A tryptophan lies among the helices that form this site on a bacterial MmcQ-like protein, with leucines and a phenylalanine nearby and many charged side chains around them. The binder is an antibody Fv, and residues are numbered sequentially along each chain shown.

Target: MDFQQLRRYCLAKPGAIEDFPFGDDTHVIKVGGKMFALLTEKEQIPHISLKGEPEFSELLRAQYDAVKPGYHLNKRHWNTAEMDGSLPEEEVKGWIDLSYQLVVKGLKKAVRDELLM

Starting design: VH: DVQLQESGPSLVKPSQTLSLTCSVTGDSVSRRLWSWIRKFPGNRLEYMGYVSRNGKIYYNPSLKSRISITRDTSKNQYYLDLNSVTTEDTATYYCANNIYYYWGQGTLVTVSA VL: DIVLTQSPATLSVTPGNSVSLSCRASQSVYNVLHWYQQKSHESPRLLIKYASYLDSGIPSRFRGRGRGTRFRLSINSVETEDFGMYFCQQDISKPLTFGGGTKLEIK

Predicted complex (target, then binder):
């Protein structure tokens, strides 16, 4: 997946919005005011940071060299994936879906209910 | 294509060590996570453990004191040792890549006096 | 440990009919639930990953649905090659666990 494909997939999630709190090069994708994806590009290679359960995040790093602990994020819950062509597209979509679900679960009930409308 | 082949004895006596080899072709043992999984009579599957691409080990706690997983990158192989076996360790043993991508053919190991 | 409970244990079907297999998790696995097929004398084959994504080369008659604790595998118009064992598996949390399986057999 290239940068724009990743970006479009994230933004297709219900209630997803894009923000640039760290400058134009860092795309922060939020739901209910909380980040579920952070996208950057280094030397034309996309990087996506995603939330996960700690043991699952560890398992991903054990499987894929392109998956590292998240930069400037809670390293127990966040991984950064380098989209160097080694990562299966369906896996990455599954990881984005997981990150979104985890963040939505942590939202206040009123905010979650508004997303379901 | 990645291929995995289990090898080792088909019969092991109780209290001995069960030792299996997984031979890998089409990929490097040092580049992936490699698993051992077993299927008991009655179709119950148990995840036994893995060796990660950087050599880190995970063992299922049910087997922790008995299991050892190692690898030899020069032979492109990884290994299972299961100590102090009983008849309850009779199963078909599989090696696998990334848990759910590629599985070997499986080898039946019977533990019997 | 996360227990995965599959039902029914055995499902008899005439080829051409559609079926649905159930997998329930003892706690939420979110979407981190995978489905395998194992035919007699063969190794397990990955069918579906992350609840709903078909693995490469899997026929479109297979469909996965669910999240959290309730998951289903559907096979539209069962073919004779589809008979065998079906397992669900989670890797959200250690130890990694499998369901007890559903045997799909010809009626």
């Amino acid at each position: 997946m290239d940068f724009q494909q990743l970006r479009r997939y994230c933004l297709a999630k219900p209630g997803a919005i894009e923000d640039f709190p760290f400058g134009d090069d860092t795309h922060v994708i939020k739901v209910g005011g909380k980040m579920f994806a952070l996208l950057t590009e280094k030397e034309q290679i996309p990087h996506i940071s995603l939330k996960g359960e700690p043991e699952f995040s560890e398992l991903l790093r054990a499987q894929y060299d392109a998956v590292k602990p998240g930069y400037h994020l809670n390293k127990r819950h966040w991984n950064t994936a380098e989209m160097d062509g080694s990562l299966p597209e369906e896996e990455v979509k599954g990881w984005i879906d997981l990150s979104y679900q985890l963040v939505v679960k942590g939202l206040k009930k009123a905010v979650r209910d508004e997303l379901l409308m | 294509d990645v291929q995995l082949q289990e090898s080792g004895p088909s019969l092991v006596k109780p209290s001995q060590t069960l030792s299996l080899t997984c031979s890998v072709t089409g990929d490097s043992v040092s580049r992936r996570l490699w698993s051992w999984i077993r299927k008991f009579p009655g179709n119950r599957l148990e995840y036994m453990g893995y060796v990660s691409r950087n050599g880190k080990i995970y063992y299922n706690p049910s087997l922790k004191s008995r299991i050892s997983i190692t690898r030899d990158t020069s032979k492109n192989q990884y290994y299972l040792d299961l100590n102090s076996v009983t008849t309850e360790d009779t199963a078909t043993y599989y090696c696998a890549n990334n848990i759910y991508y590629y599985w070997g053919q499986g080898t039946l190991v019977t533990v019997s006096a | 440990d996360i227990v995965l409970t599959q039902s029914p244990a055995t499902l008899s079907v005439t080829p051409g009919n559609s079926v649905s297999l159930s997998c329930r998790a003892s706690q939420s696995v979110y979407n981190v639930l995978h489905w395998y097929q194992q035919k007699s004398h063969e190794s397990p084959r990955l069918l579906i990953k992350y609840a709903s994504y078909l693995d490469s080369g899997i026929p479109s008659r297979f469909r996965g649905r669910g999240r959290g604790t309730r998951f289903r595998l559907s096979i539209n118009s069962v073919e004779t090659e589809d008979f065998g064992m079906y397992f669900c598996q989670q890797d959200i949390s250690k130890p990694l666990t499998f369901g007890g399986g559903t045997k799909l057999e010809i009626k």

Every structure here is computed, and the effect of each substitution is inferred from the modelled interface, not measured.

In the starting design, the light chain covers target F56, W95 and L98, while the heavy chain lies against target L59 and A62 and reaches D65 and E91. Each variant is built on the running best and compared with it.

## Variant 1

Light-chain Y53V + I92R is predicted to be harmful. Valine cannot make the tyrosine's hydrogen bonds to target Y9 and D97, and touches only E90. Arginine forms a salt bridge with target E53 but gives up the isoleucine's packing against F56 and L98. Light-chain S93 also loses its hydrogen bond to target E55. The new charge pair apparently does not make up for these losses, and the starting design remains the running best.

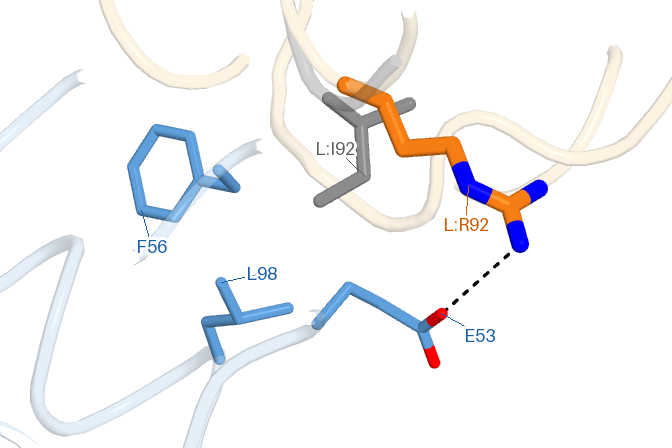
Light-chain I92R beside target E53, F56 and L98, with the old side chain gray, the new one orange and target residues blue. Only one of the repeated predictions is pictured each time, with dashes for its possible hydrogen bonds; the text goes by what most predictions agree on, which may be fewer bonds.

## Variant 2

Predicted binding is weaker with heavy-chain L33M + light-chain Y30H. Methionine keeps the leucine's contacts with target A62 and Q63 in CDR-H1 and adds L59. In CDR-L1, histidine still hydrogen-bonds to target E53 and rests on L98 and L102, but no longer reaches Q101 or K105. The smaller ring is a plausible cause, although the methionine may contribute.

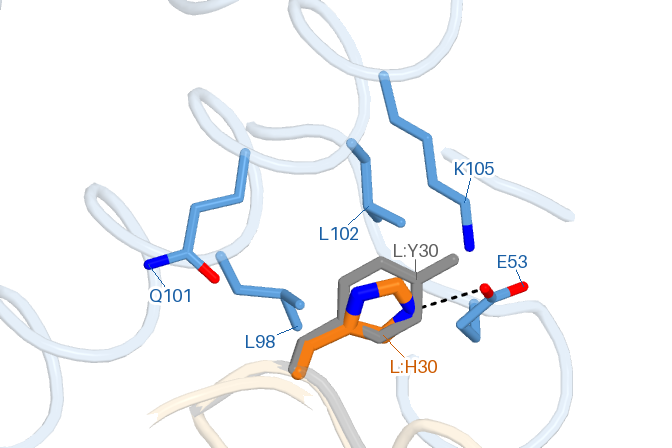
Light-chain Y30H with target E53, L98, Q101, L102 and K105.

## Variant 3

Heavy-chain Y58R + light-chain Y53K gives a predicted gain. The heavy-chain tyrosine in CDR-H2 has no steady contact, whereas arginine forms a salt bridge with target E58. In CDR-L2, lysine keeps the hydrogen bond to target Y9 and the contact with K93, leaves E90, and turns the hydrogen bond with D97 into a salt bridge. Both substitutions put a positive charge beside a carboxylate, so either or both could be responsible. This becomes the running best.

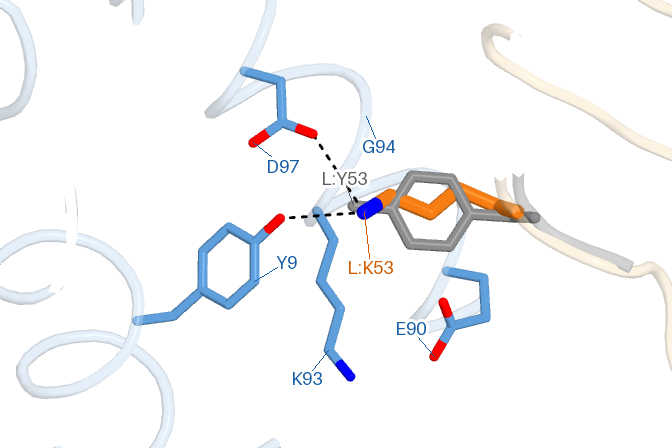
Light-chain Y53K with target Y9, E90, K93, G94 and D97.

## Variant 4

Heavy-chain Y50L + light-chain V32L is predicted to diminish binding sharply. In the running best, the tyrosine lies against target L59 and the valine against F56 and L98. The variant cannot be placed reliably on the target, so its contacts are unknown. Both new side chains are hydrophobic, which suggests that shape matters here as well as polarity.

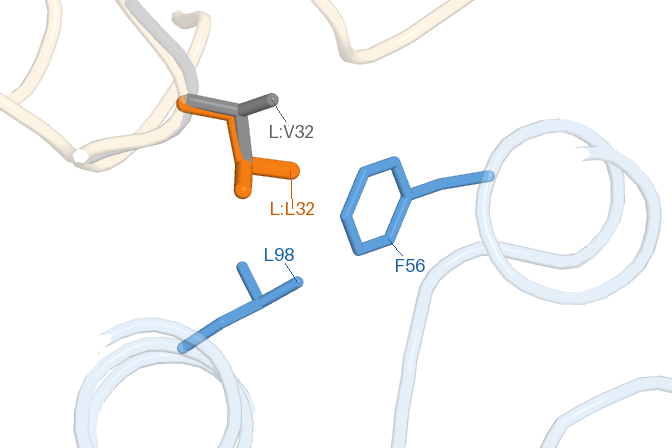
Light-chain V32L near target F56 and L98, overlaid on the earlier design's pose.

## Variant 5

A large predicted loss follows heavy-chain Y101D + light-chain S93D. The CDR-H3 tyrosine normally packs and hydrogen-bonds with target E91, and the CDR-L3 serine hydrogen-bonds to E55. No dependable pose emerges, but each aspartate would face a glutamate, making charge repulsion a reasonable explanation.

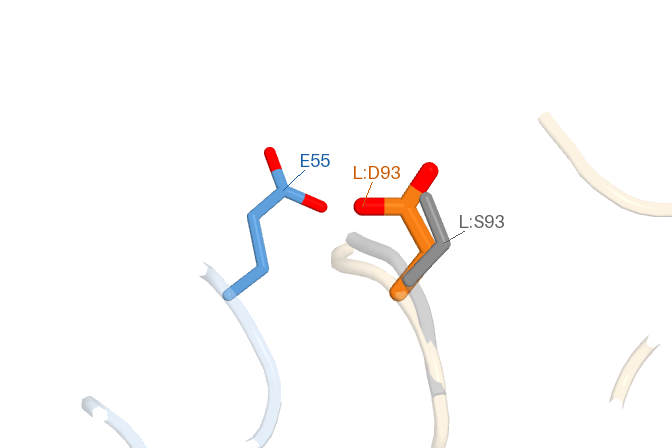
Light-chain S93D near target E55, superimposed on the earlier design's pose.

## Variant 6

Heavy-chain L33D + Y100W is predicted to be very harmful, and the arrangement of the complex becomes uncertain. The leucine sits against target A62 and Q63, while the tyrosine only grazes E91 in the running best. Aspartate would put a charge into a packing contact, which may be costly, though the bulkier tryptophan cannot be ruled out.

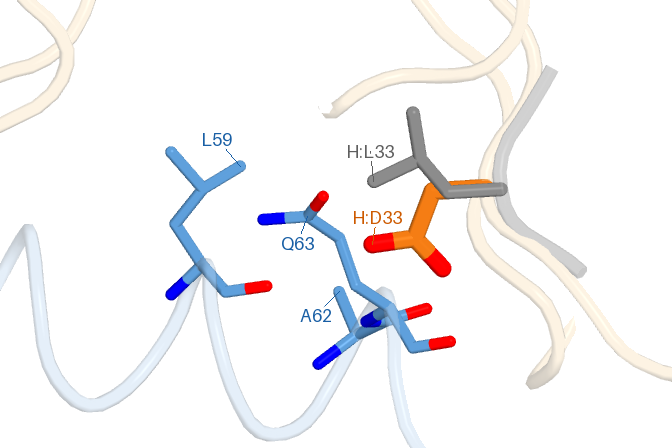
Heavy-chain L33D near target L59, A62 and Q63, shown in the earlier design's pose.

## Variant 7

With heavy-chain I99W + light-chain Y30E, predicted binding is much weaker. Tryptophan contacts target L59 as the isoleucine does. Glutamate keeps touching target L98 and L102 and forms a salt bridge with K105, but replaces the hydrogen bond to E53 with a close approach of like charges. Light-chain I92 also loses contact with target F56 and L98. The tyrosine may suit this spot because its neutral hydroxyl can partner both an acid and a base.

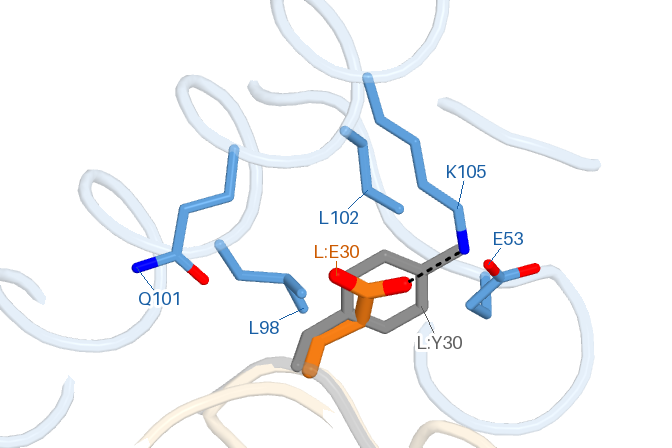
Light-chain Y30E among target E53, L98, Q101, L102 and K105.

## Variant 8

Heavy-chain Y50F + light-chain K53E brings a large predicted loss. Phenylalanine only brushes target L59, where tyrosine packs against it. Glutamate gives up the lysine's bonds to target Y9 and D97, touches E90, and sits close to the like charge of D97. Heavy-chain Y101 also stops packing against target E91. The charge reversal is the likelier culprit, but is not tested alone.

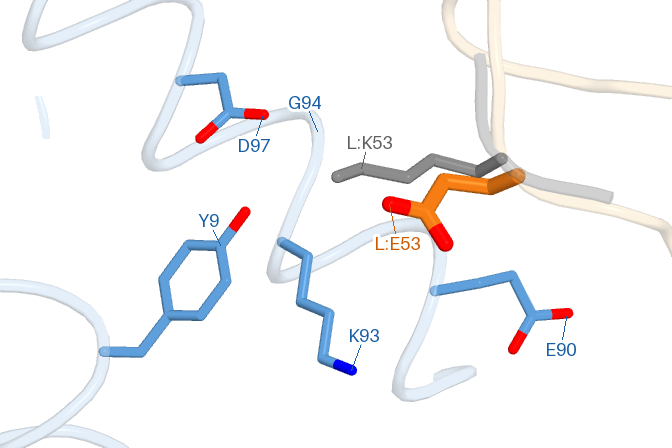
Light-chain K53E with target Y9, E90, K93, G94 and D97.

## Variant 9

Heavy-chain R53N + light-chain L96R is predicted to diminish binding greatly. The original CDR-H2 arginine forms a salt bridge with target D65, hydrogen-bonds to the R61 backbone and lies along Q63 and Y64, despite the nearby positive charge of K68. The leucine just reaches target L59. With no trustworthy pose, the cause is open: asparagine cannot make the salt bridge, and the new arginine would bring bulk and charge toward a hydrophobic residue.

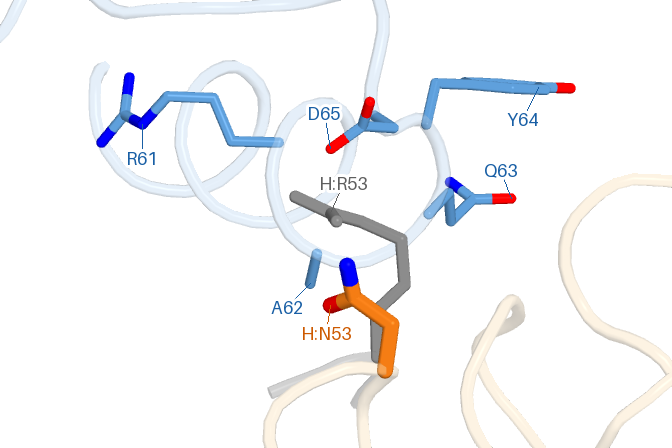
Heavy-chain R53N near target R61, A62, Q63, Y64 and D65, overlaid on the earlier design's pose.

## Variant 10

Predicted binding is far weaker for heavy-chain L33D + R58S, which finds no reliable placement. Aspartate again replaces the leucine against target A62 and Q63, and serine removes the charge that pairs with E58. Since L33D also accompanies a large loss in variant 6, this says little about the salt bridge's own value.

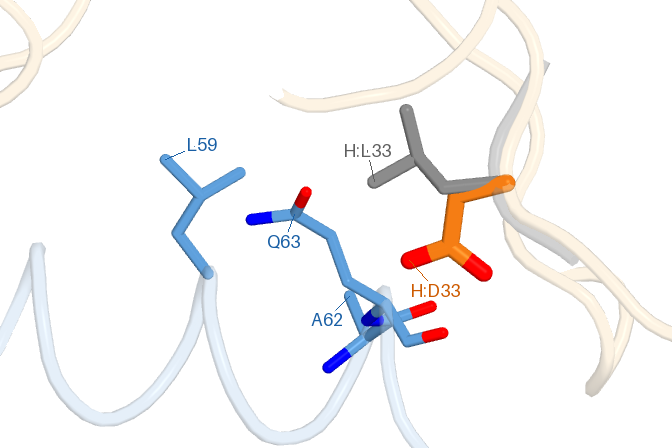
Heavy-chain L33D beside target L59, A62 and Q63, superimposed on the earlier design's pose.

## Variant 11

Heavy-chain L33Q + light-chain L54F is predicted to be strongly harmful, leaving the pose unresolved. The light-chain leucine has only a marginal contact with target E90, while the heavy-chain leucine packs against A62 and Q63. Glutamine is uncharged, so if it is responsible, polarity or shape is enough to upset that contact.

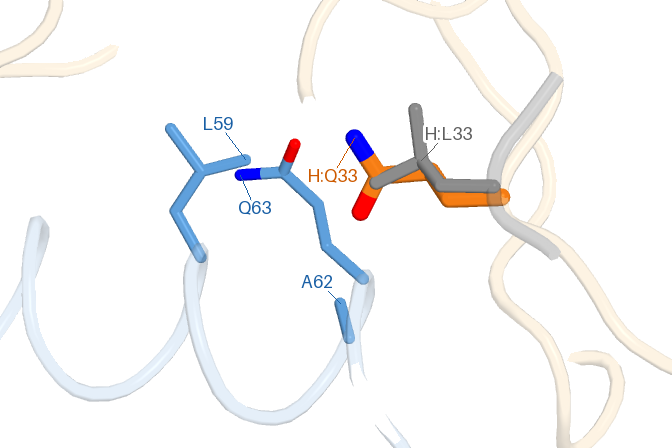
Heavy-chain L33Q near target L59, A62 and Q63, placed in the earlier design's pose.

## Variant 12

Heavy-chain R31E + light-chain S93K is predicted to be harmless, with binding about the same. Neither side chain at heavy-chain position 31 makes steady contact. Lysine loses the serine's hydrogen bond to target E55 and only skims that residue, suggesting the bond is dispensable. The running best does not change.

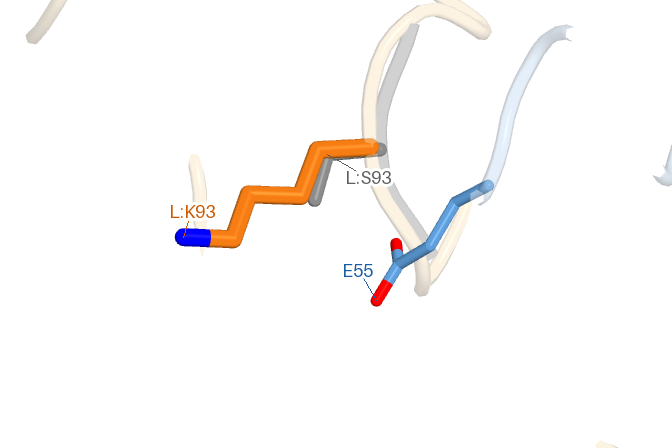
Light-chain S93K beside target E55.

## Variant 13

Heavy-chain L33Y + light-chain I92E produces a large predicted loss. The variant has no convincing pose to inspect. Tyrosine may be too large for the leucine's place against target A62 and Q63. Glutamate would put a negative charge where isoleucine packs against target F56, L98 and the acidic E53.

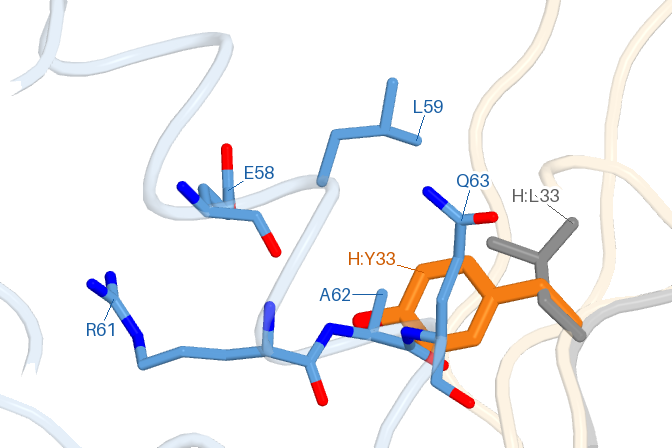
Heavy-chain L33Y near target E58, L59, R61, A62 and Q63, overlaid on the earlier design's pose.

## Variant 14

Light-chain Y30D + L96R is predicted to weaken binding severely, and the docking is again uncertain. Aspartate removes the ring that spans target L98, Q101 and L102 and would place an acid near E53. Arginine replaces a leucine at the fringe of target L59. Losses accompany similar substitutions in variants 7 and 9, so both are suspect.

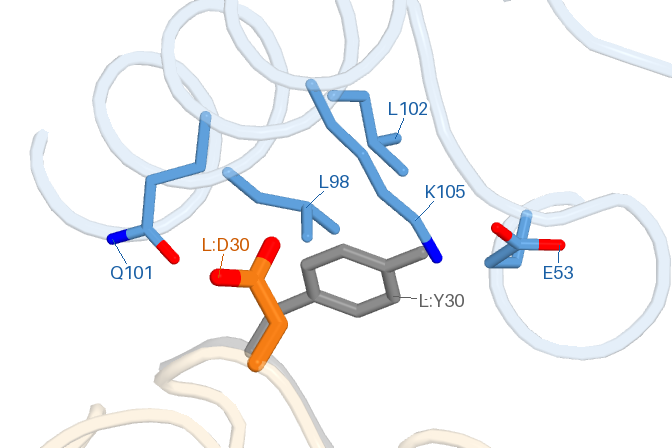
Light-chain Y30D with target E53, L98, Q101, L102 and K105, shown in the earlier design's pose.

## Variant 15

For heavy-chain L33Q + light-chain N31S, predicted binding is much weaker. The asparagine hydrogen-bonds to the target G94 backbone and touches L98 and Q101, which a shorter serine might not reach. No pose is firm enough to check this. The repeated loss with L33Q also points to the leucine's packing against target A62 and Q63.

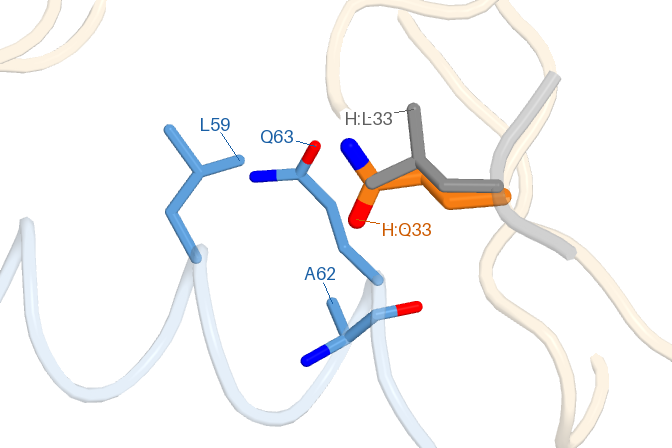
Heavy-chain L33Q beside target L59, A62 and Q63, superimposed on the earlier design's pose.

## Variant 16

Light-chain S93K + K94Q is predicted to boost binding. The new lysine again only skims target E55, losing the serine's hydrogen bond. Glutamine keeps the backbone hydrogen bond and packing with target E55, but drops the salt bridge to E58. These contacts do not explain the gain. Variant 12 hints that K94Q matters, alone or with S93K, but neither is isolated. This becomes the running best.

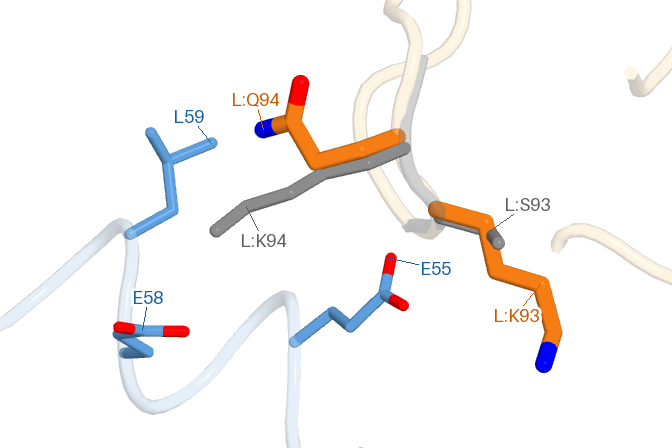
Light-chain K94Q and S93K with target E55, E58 and L59.

## What the target wants

The best design overall is variant 16, carrying heavy-chain Y58R and light-chain Y53K + S93K + K94Q. It has a confidently modelled interface and stronger predicted binding than the start.

Final design: VH: DVQLQESGPSLVKPSQTLSLTCSVTGDSVSRRLWSWIRKFPGNRLEYMGYVSRNGKIRYNPSLKSRISITRDTSKNQYYLDLNSVTTEDTATYYCANNIYYYWGQGTLVTVSA VL: DIVLTQSPATLSVTPGNSVSLSCRASQSVYNVLHWYQQKSHESPRLLIKYASKLDSGIPSRFRGRGRGTRFRLSINSVETEDFGMYFCQQDIKQPLTFGGGTKLEIK

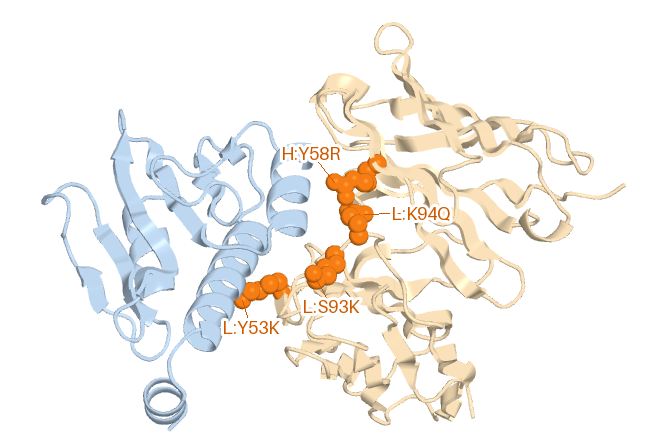
The whole final complex, with the target pale blue, the binder pale orange and side chains that differ from the start as orange spheres.

Because substitutions come in pairs, preferences at single positions are inferences. The predictions favor close-fitting hydrophobic side chains at the center: light-chain V32 and I92 on target F56 and L98, and heavy-chain L33 on target A62 and Q63. Every variant replacing that leucine is a predicted loss.

They also favor tyrosines that combine packing with hydrogen bonding: light-chain Y30 between target E53 and K105, and heavy-chain Y101 at target E91. Heavy-chain Y50 covers target L59, and light-chain Y50, never varied, meets target W95.

Around the edge, the predictions favor long basic side chains facing acids: heavy-chain R53 at target D65, heavy-chain R58 at target E58, and light-chain K53 at target D97. Target E55 is held through the backbone of light-chain residue 94, where a neutral glutamine serves.

The predictions argue against acids facing target E53, E55, E91 or D97, against polar or oversized replacements for heavy-chain L33, and against trading hydrophobic packing for a salt bridge.